The target is 8-oxo-dGTP diphosphatase from Brevibacterium.

Target sequence: MSTSIRVVGAVIHRERQVLACRRKPEKSAGGRWEFPGGKVELGEDPRVALARELKEELGLTDAVVGDLVTREVTPVGTNNIDLACYWVTTSADISSSTDHDAFQWLAPEEFATVTWAKPDLPALRTIEQNGFPVEGQS

Starting minibinder sequence: SILAPLLRKVEDAKAEYLIKKREAEEAARRANAANAEQARRAQNRSDDALLDFLRSSLQFEDEIDTEERRAAVNGGYVDPNDRRRLQELLQ

The predicted pose of the binder on its target:
């Protein structure tokens, strides 16, 4: 029996950089870098889920969830991680997280300086190919 | 075998997932007799446990690949039974 877990991720961007977050070593996939987010709950709108996760994990109350960056399925054994990444903006400083122990703003040419979780790779490729939203485009 | 430490880690992770899954499924069955909302929460915990194991599995796959490449260069022994068991656990 195959199960797909729906996950959302925030491409928090500022000055043509994205915020990469390193998962705490004690968590699953600890030490890997990712876009912050979490699971979409049954019946929940994906953008609402992302705003909820950003408040829970990062304490963000002013996050604006924008357009989809990409949605891709990563097969894992007989199951799937179905990750949808969205552009996100916030004016808050991000320095702590329930799930992460390090943060780094990266321009696209710097994406390879850290080891990313595999499900996040399609979003990185899309950003490298398509660039960032035009300011005021939301 | 150079994979033996990874095999132990994967076995521990799978066991943790299966324990959490079983506990969540039992809670869901009992809650269905009493409260549909509690059943939904129990199912959500089961999905959380699965997601954790899937994230770990991706990292373990990378680590297995890395160790096998090192063995190819340095001549370390890779026990075929360990490799097969890792594949079974990560399915």
């Amino acid at each position: 029996m195959s199960t797909s877990i729906r996950v959302v991720g925030a491409v928090i961007h500022r000055e043509r950089q994205v915020l990469a977050c390193r998962r705490k070593p004690e968590k699953s996939a600890g030490g890997r870098w990712e876009f912050p987010g979490g699971k979409v709950e049954l019946g929940e709108d994906p953008r609402v889920a992302l705003a909820r996760e950003l408040k829970e994990e990062l304490g963000l109350t002013d996050a604006v969830v924008g357009d989809l960056v990409t949605r891709e399925v990563t097969p894992v054994g007989t199951n799937n991680i179905d990750l949808a990444c969205y552009w996100v903006t916030t004016s808050a400083d991000i320095s702590s997280s329930t799930d992460h122990d390090a943060f780094q703003w990266l321009a696209p040419e710097e994406f390879a300086t850290v080891t990313w979780a595999k499900p996040d790779l399609p979003a990185l490729r899309t950003i490298e190919q398509n660039g960032f939203p035009v300011e005021g485009q939301s | 075998s150079i994979l033996a430490p990874l095999l132990r880690k994967v076995e521990d992770a799978k066991a943790e997932y299966l324990i959490k899954k079983r506990e969540a499924e039992e809670a869901a069955r009992r809650a269905n007799a009493a409260n549909a909302e509690q059943a939904r929460r129990a199912q959500n915990r089961s999905d959380d446990a699965l997601l954790d194991f899937l994230r770990s599995s991706l990292q373990f796959e990378d680590e297995i690949d890395t160790e096998e490449r090192r063995a190819a260069v340095n001549g370390g022994y890779v026990d075929p039974n360990d490799r097969r068991r890792l594949q079974e656990l990560l399915q």

Every structure and outcome here is a computed view of the interface, with nothing measured in a lab.

Should I prioritize Arg55Pro, which replaces a binder arginine lying against the target's Arg23 and Ser28? No, predicted binding falls far below that of the starting design, which remains the reference, meaning the best design so far. The variant has no reliable placement on the target. Although the substitution removes a positive charge close to Arg23, proline probably disrupts the binder's second helix, where this position sits.

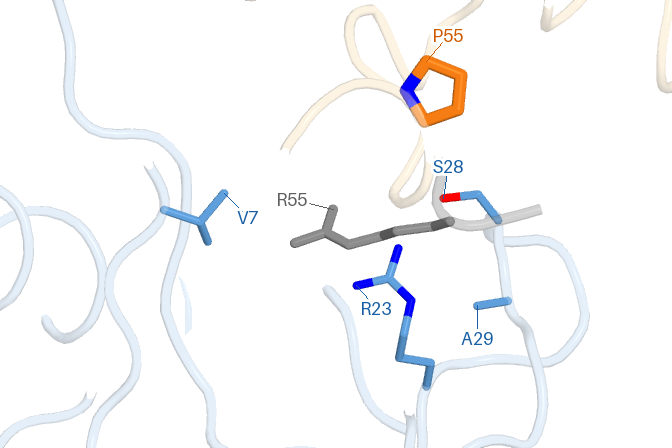
Arg55Pro laid onto the reference pose, with the old side chain gray, the new one orange, and target residues Val7, Arg23, Ser28 and Ala29 blue. Dashes in these pictures mark polar contacts in a single prediction; the text follows the consensus of the predictions, so the two can differ.

Is Asp47Glu/Ser56Asp/Glu61Asp good or bad for binding? On the second helix, Asp47 rests against target Ile5 and Lys39, Ser56 grazes target Ser28 and Ala29, and Glu61 has no lasting contact. Bad, the prediction says, and by a wide margin. The binding geometry becomes uncertain, and this design alone cannot show which substitution is responsible.

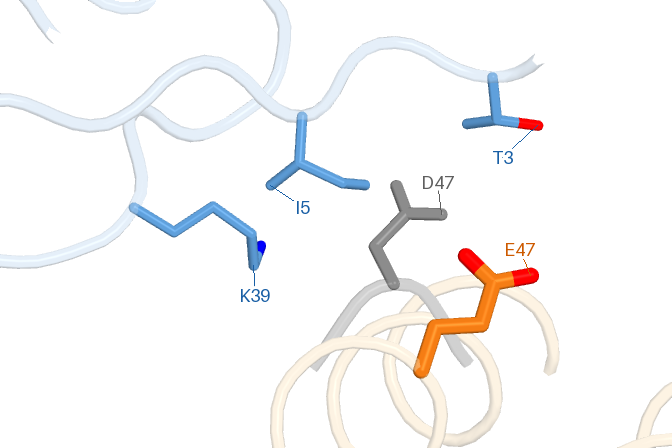
Asp47Glu overlaid on the reference pose, beside target Thr3, Ile5 and Lys39.

Assume Glu61Asp is introduced alone, at that position without a steady target partner. Is binding predicted to drop? Yes, sharply, and no dependable complex emerges. This substitution could therefore account for the previous result by itself. The contacts do not explain the loss, though aspartate is less suited to helices than glutamate and may unsettle this one.

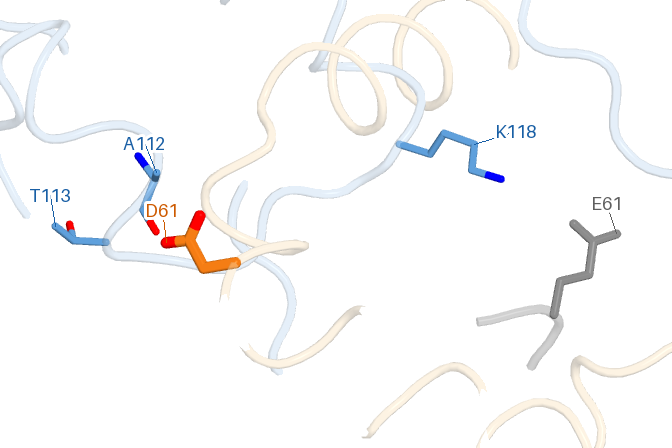
Glu61Asp laid onto the reference pose, with target Ala112, Thr113 and Lys118.

Is Ala36Glu/Asp47Leu/Asn81Glu likely to gain or lose affinity? Of these binder residues, only Asp47 steadily touches the target, at Ile5 and Lys39. Ala36 lies earlier in the second helix and Asn81 in the third. The design is predicted to gain affinity, and it becomes the reference with all three substitutions.

Leu47 keeps the old partners and also reaches target Leu42, while Glu36 and Glu81 form no lasting contacts. Binder Asn44 gains a hydrogen bond to the backbone of Leu42, although binder Gln59 loses its bond to the target's Gly30 backbone and binder Asp62 no longer packs against target Arg32. Leucine plausibly suits the nonpolar surface of Ile5 and Leu42 better than aspartate does, but its share of the gain is not isolated.

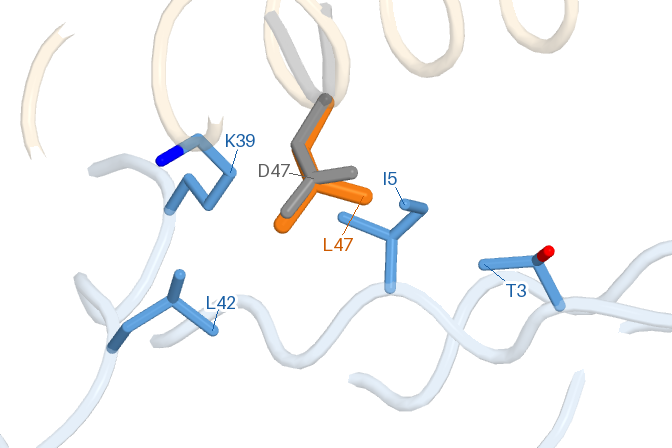
Asp47Leu among target Thr3, Ile5, Lys39 and Leu42.

Does Asn44Glu/Arg55Lys/Glu81Tyr deserve priority when choosing binders to make? Asn44, on the second helix, hydrogen-bonds to target Lys39 and the Leu42 backbone while resting against Glu41 and Leu42. Arg55 lies against target Arg23 and Ser28, and binder Glu81 has no regular partner. No, predicted binding falls, and the reference stays.

Glu44 keeps the backbone bond and forms a salt bridge with Lys39, but brings a negative charge close to Glu41. Lys55 remains near the positive Arg23 without arginine's packing, Tyr81 makes no steady contact, and binder Leu47 loses touch with target Ile5 and Leu42. Repulsion and looser packing may both contribute.

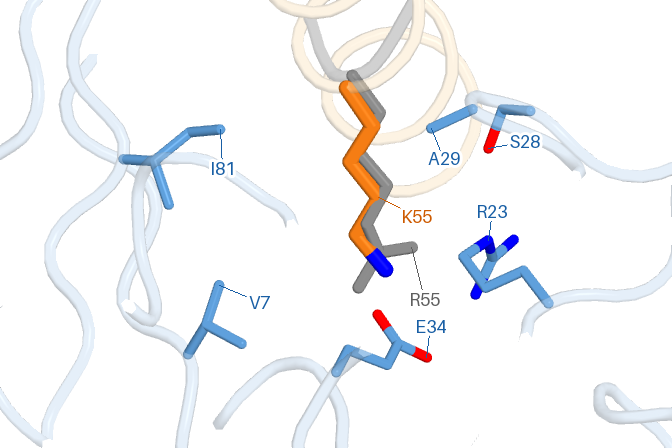
Arg55Lys with target Val7, Arg23, Ser28, Ala29, Glu34 and Ile81.

Good or bad for binding: Asn44His, changing only the asparagine bonded to target Lys39 and the Leu42 backbone? Very bad, according to the prediction. The variant finds no convincing position on the target. A histidine ring may be unable to reproduce the hydrogen-bond geometry of the smaller amide.

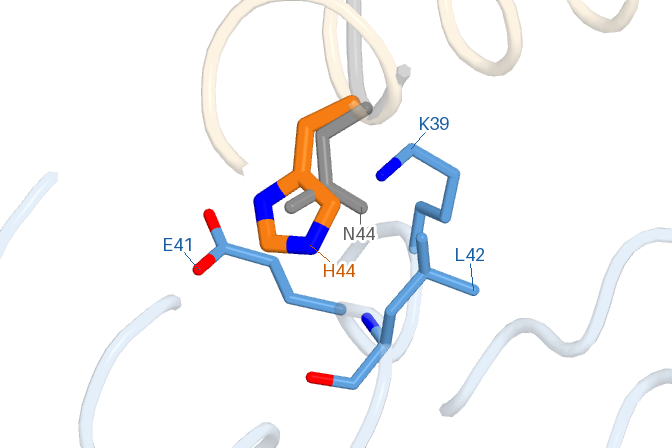
Asn44His superimposed on the reference pose, near target Lys39, Glu41 and Leu42.

Suppose Arg40Val replaces the second-helix arginine that leans on target Leu42. Is binding predicted to drop? No, it is predicted to rise, and Val40 joins the reference. The valine has no steady contact with the target, so new contacts do not explain the gain. One possibility is that a long, flexible, charged side chain costs more here than its packing returns.

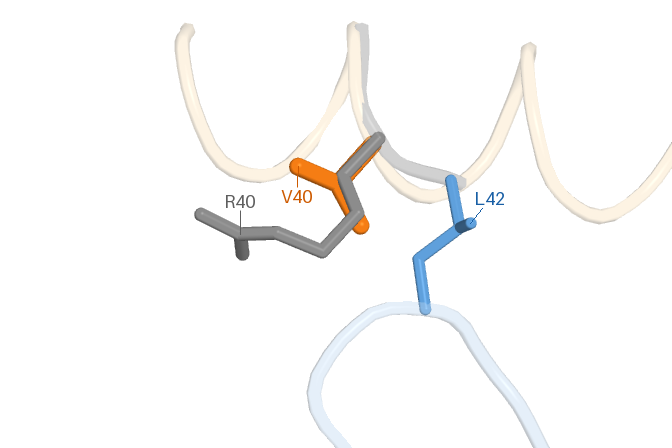
Arg40Val shown with target Leu42.

Would Asn44Tyr gain or lose affinity by replacing the amide that sits among target Lys39, Glu41 and Leu42? It is expected to lose a great deal, and its bound arrangement cannot be trusted. Glutamate, histidine and tyrosine at this position all appear in poorer designs, which suggests a preference for a compact, neutral hydrogen-bonding group, although glutamate is not tested alone.

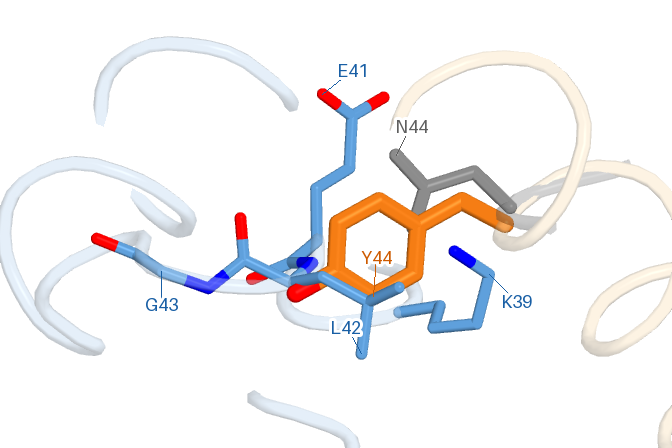
Asn44Tyr laid onto the reference pose, with target Lys39, Glu41, Leu42 and Gly43.

Should I prioritize Asp48Leu, where the second-helix aspartate lies against target Lys39 and forms a salt bridge with it? No, deprioritize it, because predicted binding falls steeply. No clear binding mode remains. Leucine cannot pair with the lysine's charge, so losing the salt bridge is the likely cause. The same exchange is accommodated next door at binder position 47, where nonpolar partners are within reach.

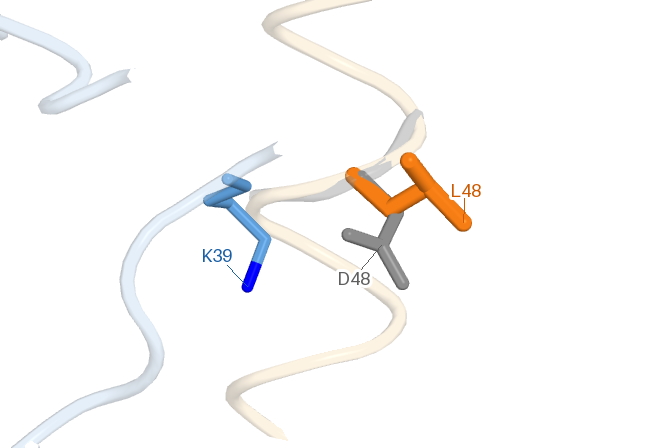
Asp48Leu overlaid on the reference pose, beside target Lys39.

Is Leu51Gln/Leu54His/Ser57Ala good or bad for binding? Along the second helix, Leu51 nestles against target Ile5, Val7 and Ile81, Leu54 meets target Val76, Asn79 and Ile81, and Ser57 just brushes Val76. Bad, with a large predicted loss. The design has no well-defined fit to the target. Putting polar side chains against these largely hydrophobic strands probably spoils the central packing, though the three effects cannot be separated.

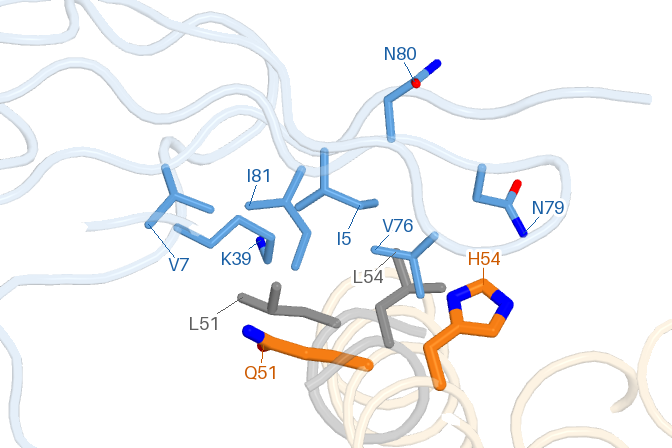
Leu51Gln/Leu54His laid onto the reference pose, with target residues including Ile5, Val7, Val76, Asn79 and Ile81.

Assume Leu50Asn/Leu54Phe/Gln59Leu is introduced on the same helix. Leu50 touches target Thr3 and Ile5, Leu54 touches target Val76, Asn79 and Ile81, and Gln59 touches target Ala29. Is binding predicted to drop? Yes, by a lot, and the placement is too uncertain to read new contacts. Asparagine may give up hydrophobic packing, phenylalanine may be too bulky, and leucine lacks glutamine's polar tip. Any of these could matter.

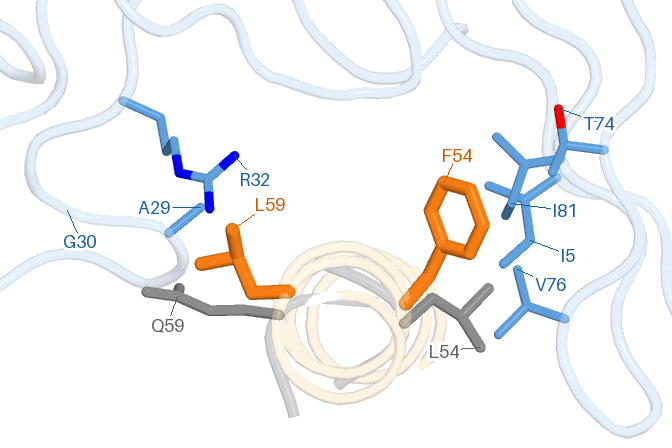
Leu54Phe/Gln59Leu with target Ile5, Ala29, Gly30, Arg32, Thr74, Val76 and Ile81.

Is affinity likely to rise or fall with Leu90Phe, at a third-helix leucine that only skims target Gly77? It is predicted to fall, so the leucine stays. Phe90 makes similarly faint contact with Gly77, and binder Asp62 gains packing against target Arg32. Neither observation explains the loss, but the larger ring may fit less comfortably within the binder itself.

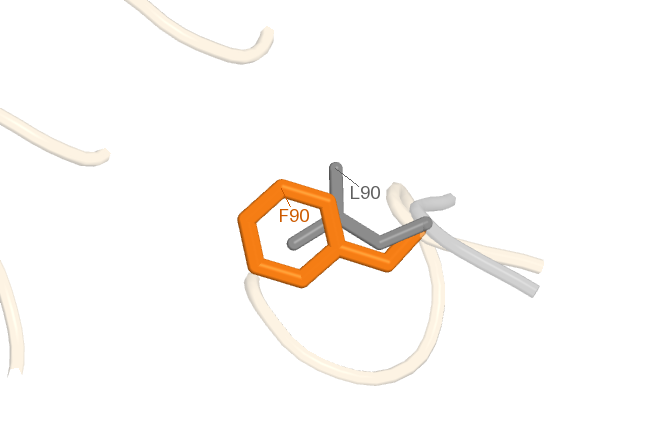
Leu90Phe on the binder, with no target residue near enough to be drawn.

Is Ser56Ala one to prioritize, given that this second-helix serine only grazes target Ser28 and Ala29? Yes, predicted binding rises greatly, and Ala56 is carried into the reference.

The alanine touches those residues just as lightly, and the contact changes lie elsewhere. Lys9 on the binder's first helix gains a hydrogen bond to the backbone of target Pro25, binder Glu63 forms a salt bridge with target Arg32, and binder Leu90 settles against target Gly77. Binder Leu47 loses contact with target Ile5. Alanine favors helices more than serine does, so it may steady the second helix and let the whole binder seat better.

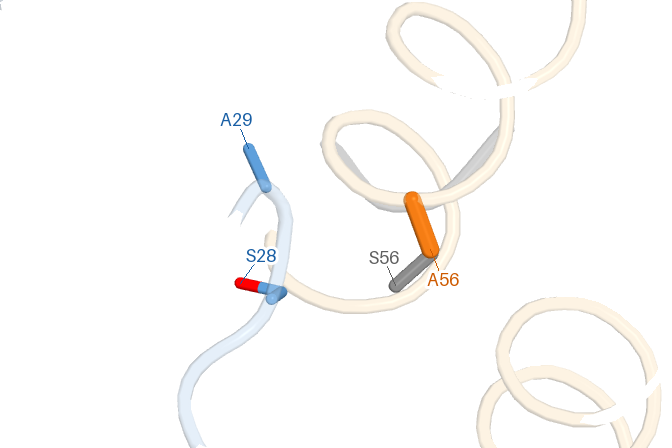
Ser56Ala beside target Ser28 and Ala29.

Good or bad for binding: Asp62Tyr, at a second-helix aspartate that forms a salt bridge with target Arg32? Neither, as predicted binding is about the same, and the reference keeps Asp62. Tyr62 lies against target Arg32 and Thr115, while binder Glu61 gains a salt bridge with target Lys118. These additions may offset the lost charge pair.

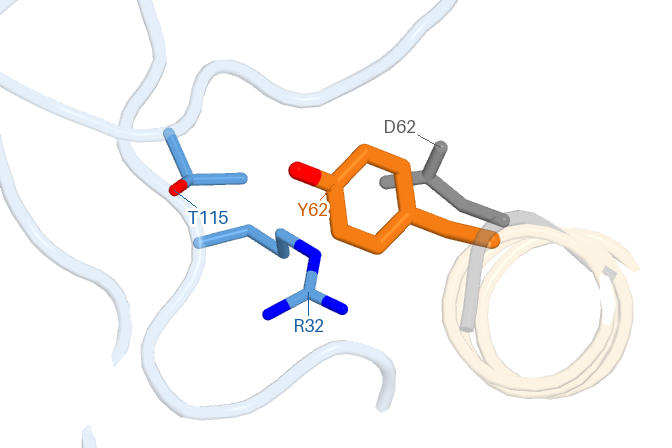
Asp62Tyr with target Arg32 and Thr115.

If Glu63Pro replaces the neighboring glutamate, which also pairs with target Arg32, is binding predicted to drop? Yes, severely, and the variant lacks a reliable bound position. Proline removes both the negative charge and a backbone hydrogen-bond donor, so the loss may reflect a missing salt bridge, a distorted second helix or both.

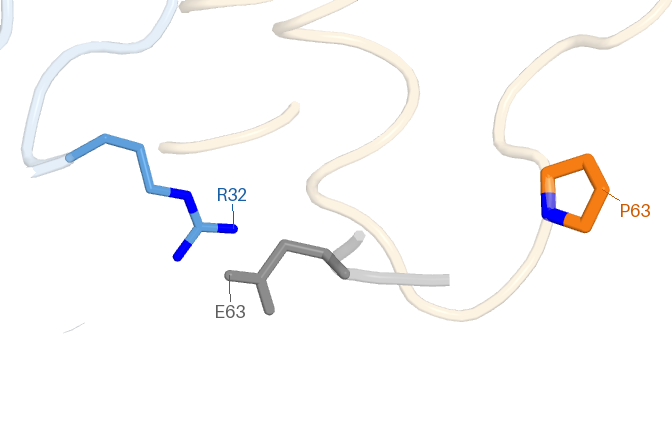
Glu63Pro superimposed on the reference pose, near target Arg32.

Is Gln59Phe likely to gain or lose affinity? In the reference, this second-helix glutamine rests against target Ala29 and Arg32 and hydrogen-bonds to the Gly30 backbone. Likely neither: predicted affinity roughly holds, and Gln59 stays. Phe59 keeps the packing against Ala29 and Arg32 without the hydrogen bond, which suggests that the bond is dispensable or that the ring's broader surface makes up for it.

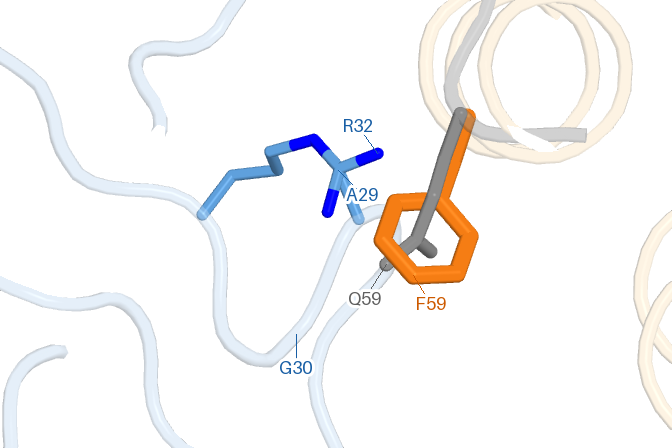
Gln59Phe with target Ala29, Gly30 and Arg32.

Which design comes out best overall? The one carrying Ala36Glu/Arg40Val/Asp47Leu/Ser56Ala/Asn81Glu has a confidently modelled interface and is predicted to bind far better than the start.

Its sequence is: SILAPLLRKVEDAKAEYLIKKREAEEAARRANAANEEQAVRAQNRSLDALLDFLRASLQFEDEIDTEERRAAVNGGYVDPEDRRRLQELLQ

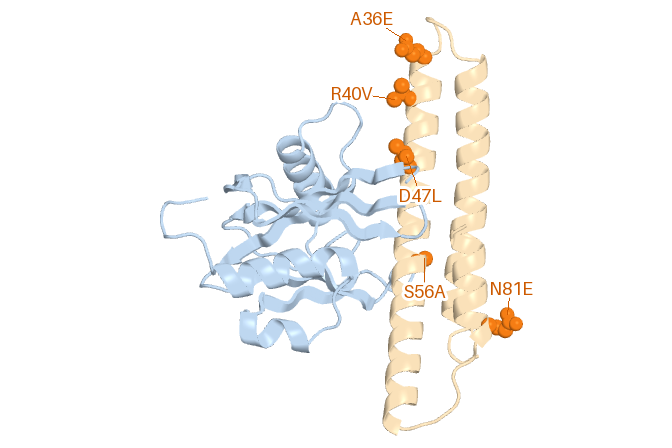
The whole final complex, with the target pale blue, the binder pale orange and the side chains that differ from the start as orange spheres.

What does this target want from a binder? The predictions favor a well-formed helix that presents a hydrophobic stripe to the target's strands. Binder Leu50, Leu51, Leu54 and Leu58 provide it, together covering target Thr3, Ile5, Val7, Thr74, Val76, Asn79 and Ile81, along with nearby Pro119. Leucine also appears suitable at binder position 47, where it ends up against target Lys39.

Around that stripe, the predictions favor acidic side chains facing the target's positive ones, with Asp48 at Lys39 and Asp62 and Glu63 at Arg32. Binder Asp52 hydrogen-bonds to target Ser28, binder Arg55 packs against target Arg23 and Ser28, and binder Lys9 and Leu90 add support from the other helices. Binder positions 59 and 62 accept phenylalanine and tyrosine, respectively, without clear gain.

Binder positions with little direct contact matter too. The predictions prefer alanine to serine at 56, valine to arginine at 40, glutamate to aspartate at 61 and leucine to phenylalanine at 90. They also favor keeping Asn44 over a ring-bearing residue, even though it is not among the final design's steady contacts. They argue against proline in the binding helix, against a nonpolar replacement for Asp48 and, on the evidence of combined substitutions only, against polar or bulkier residues in the leucine stripe.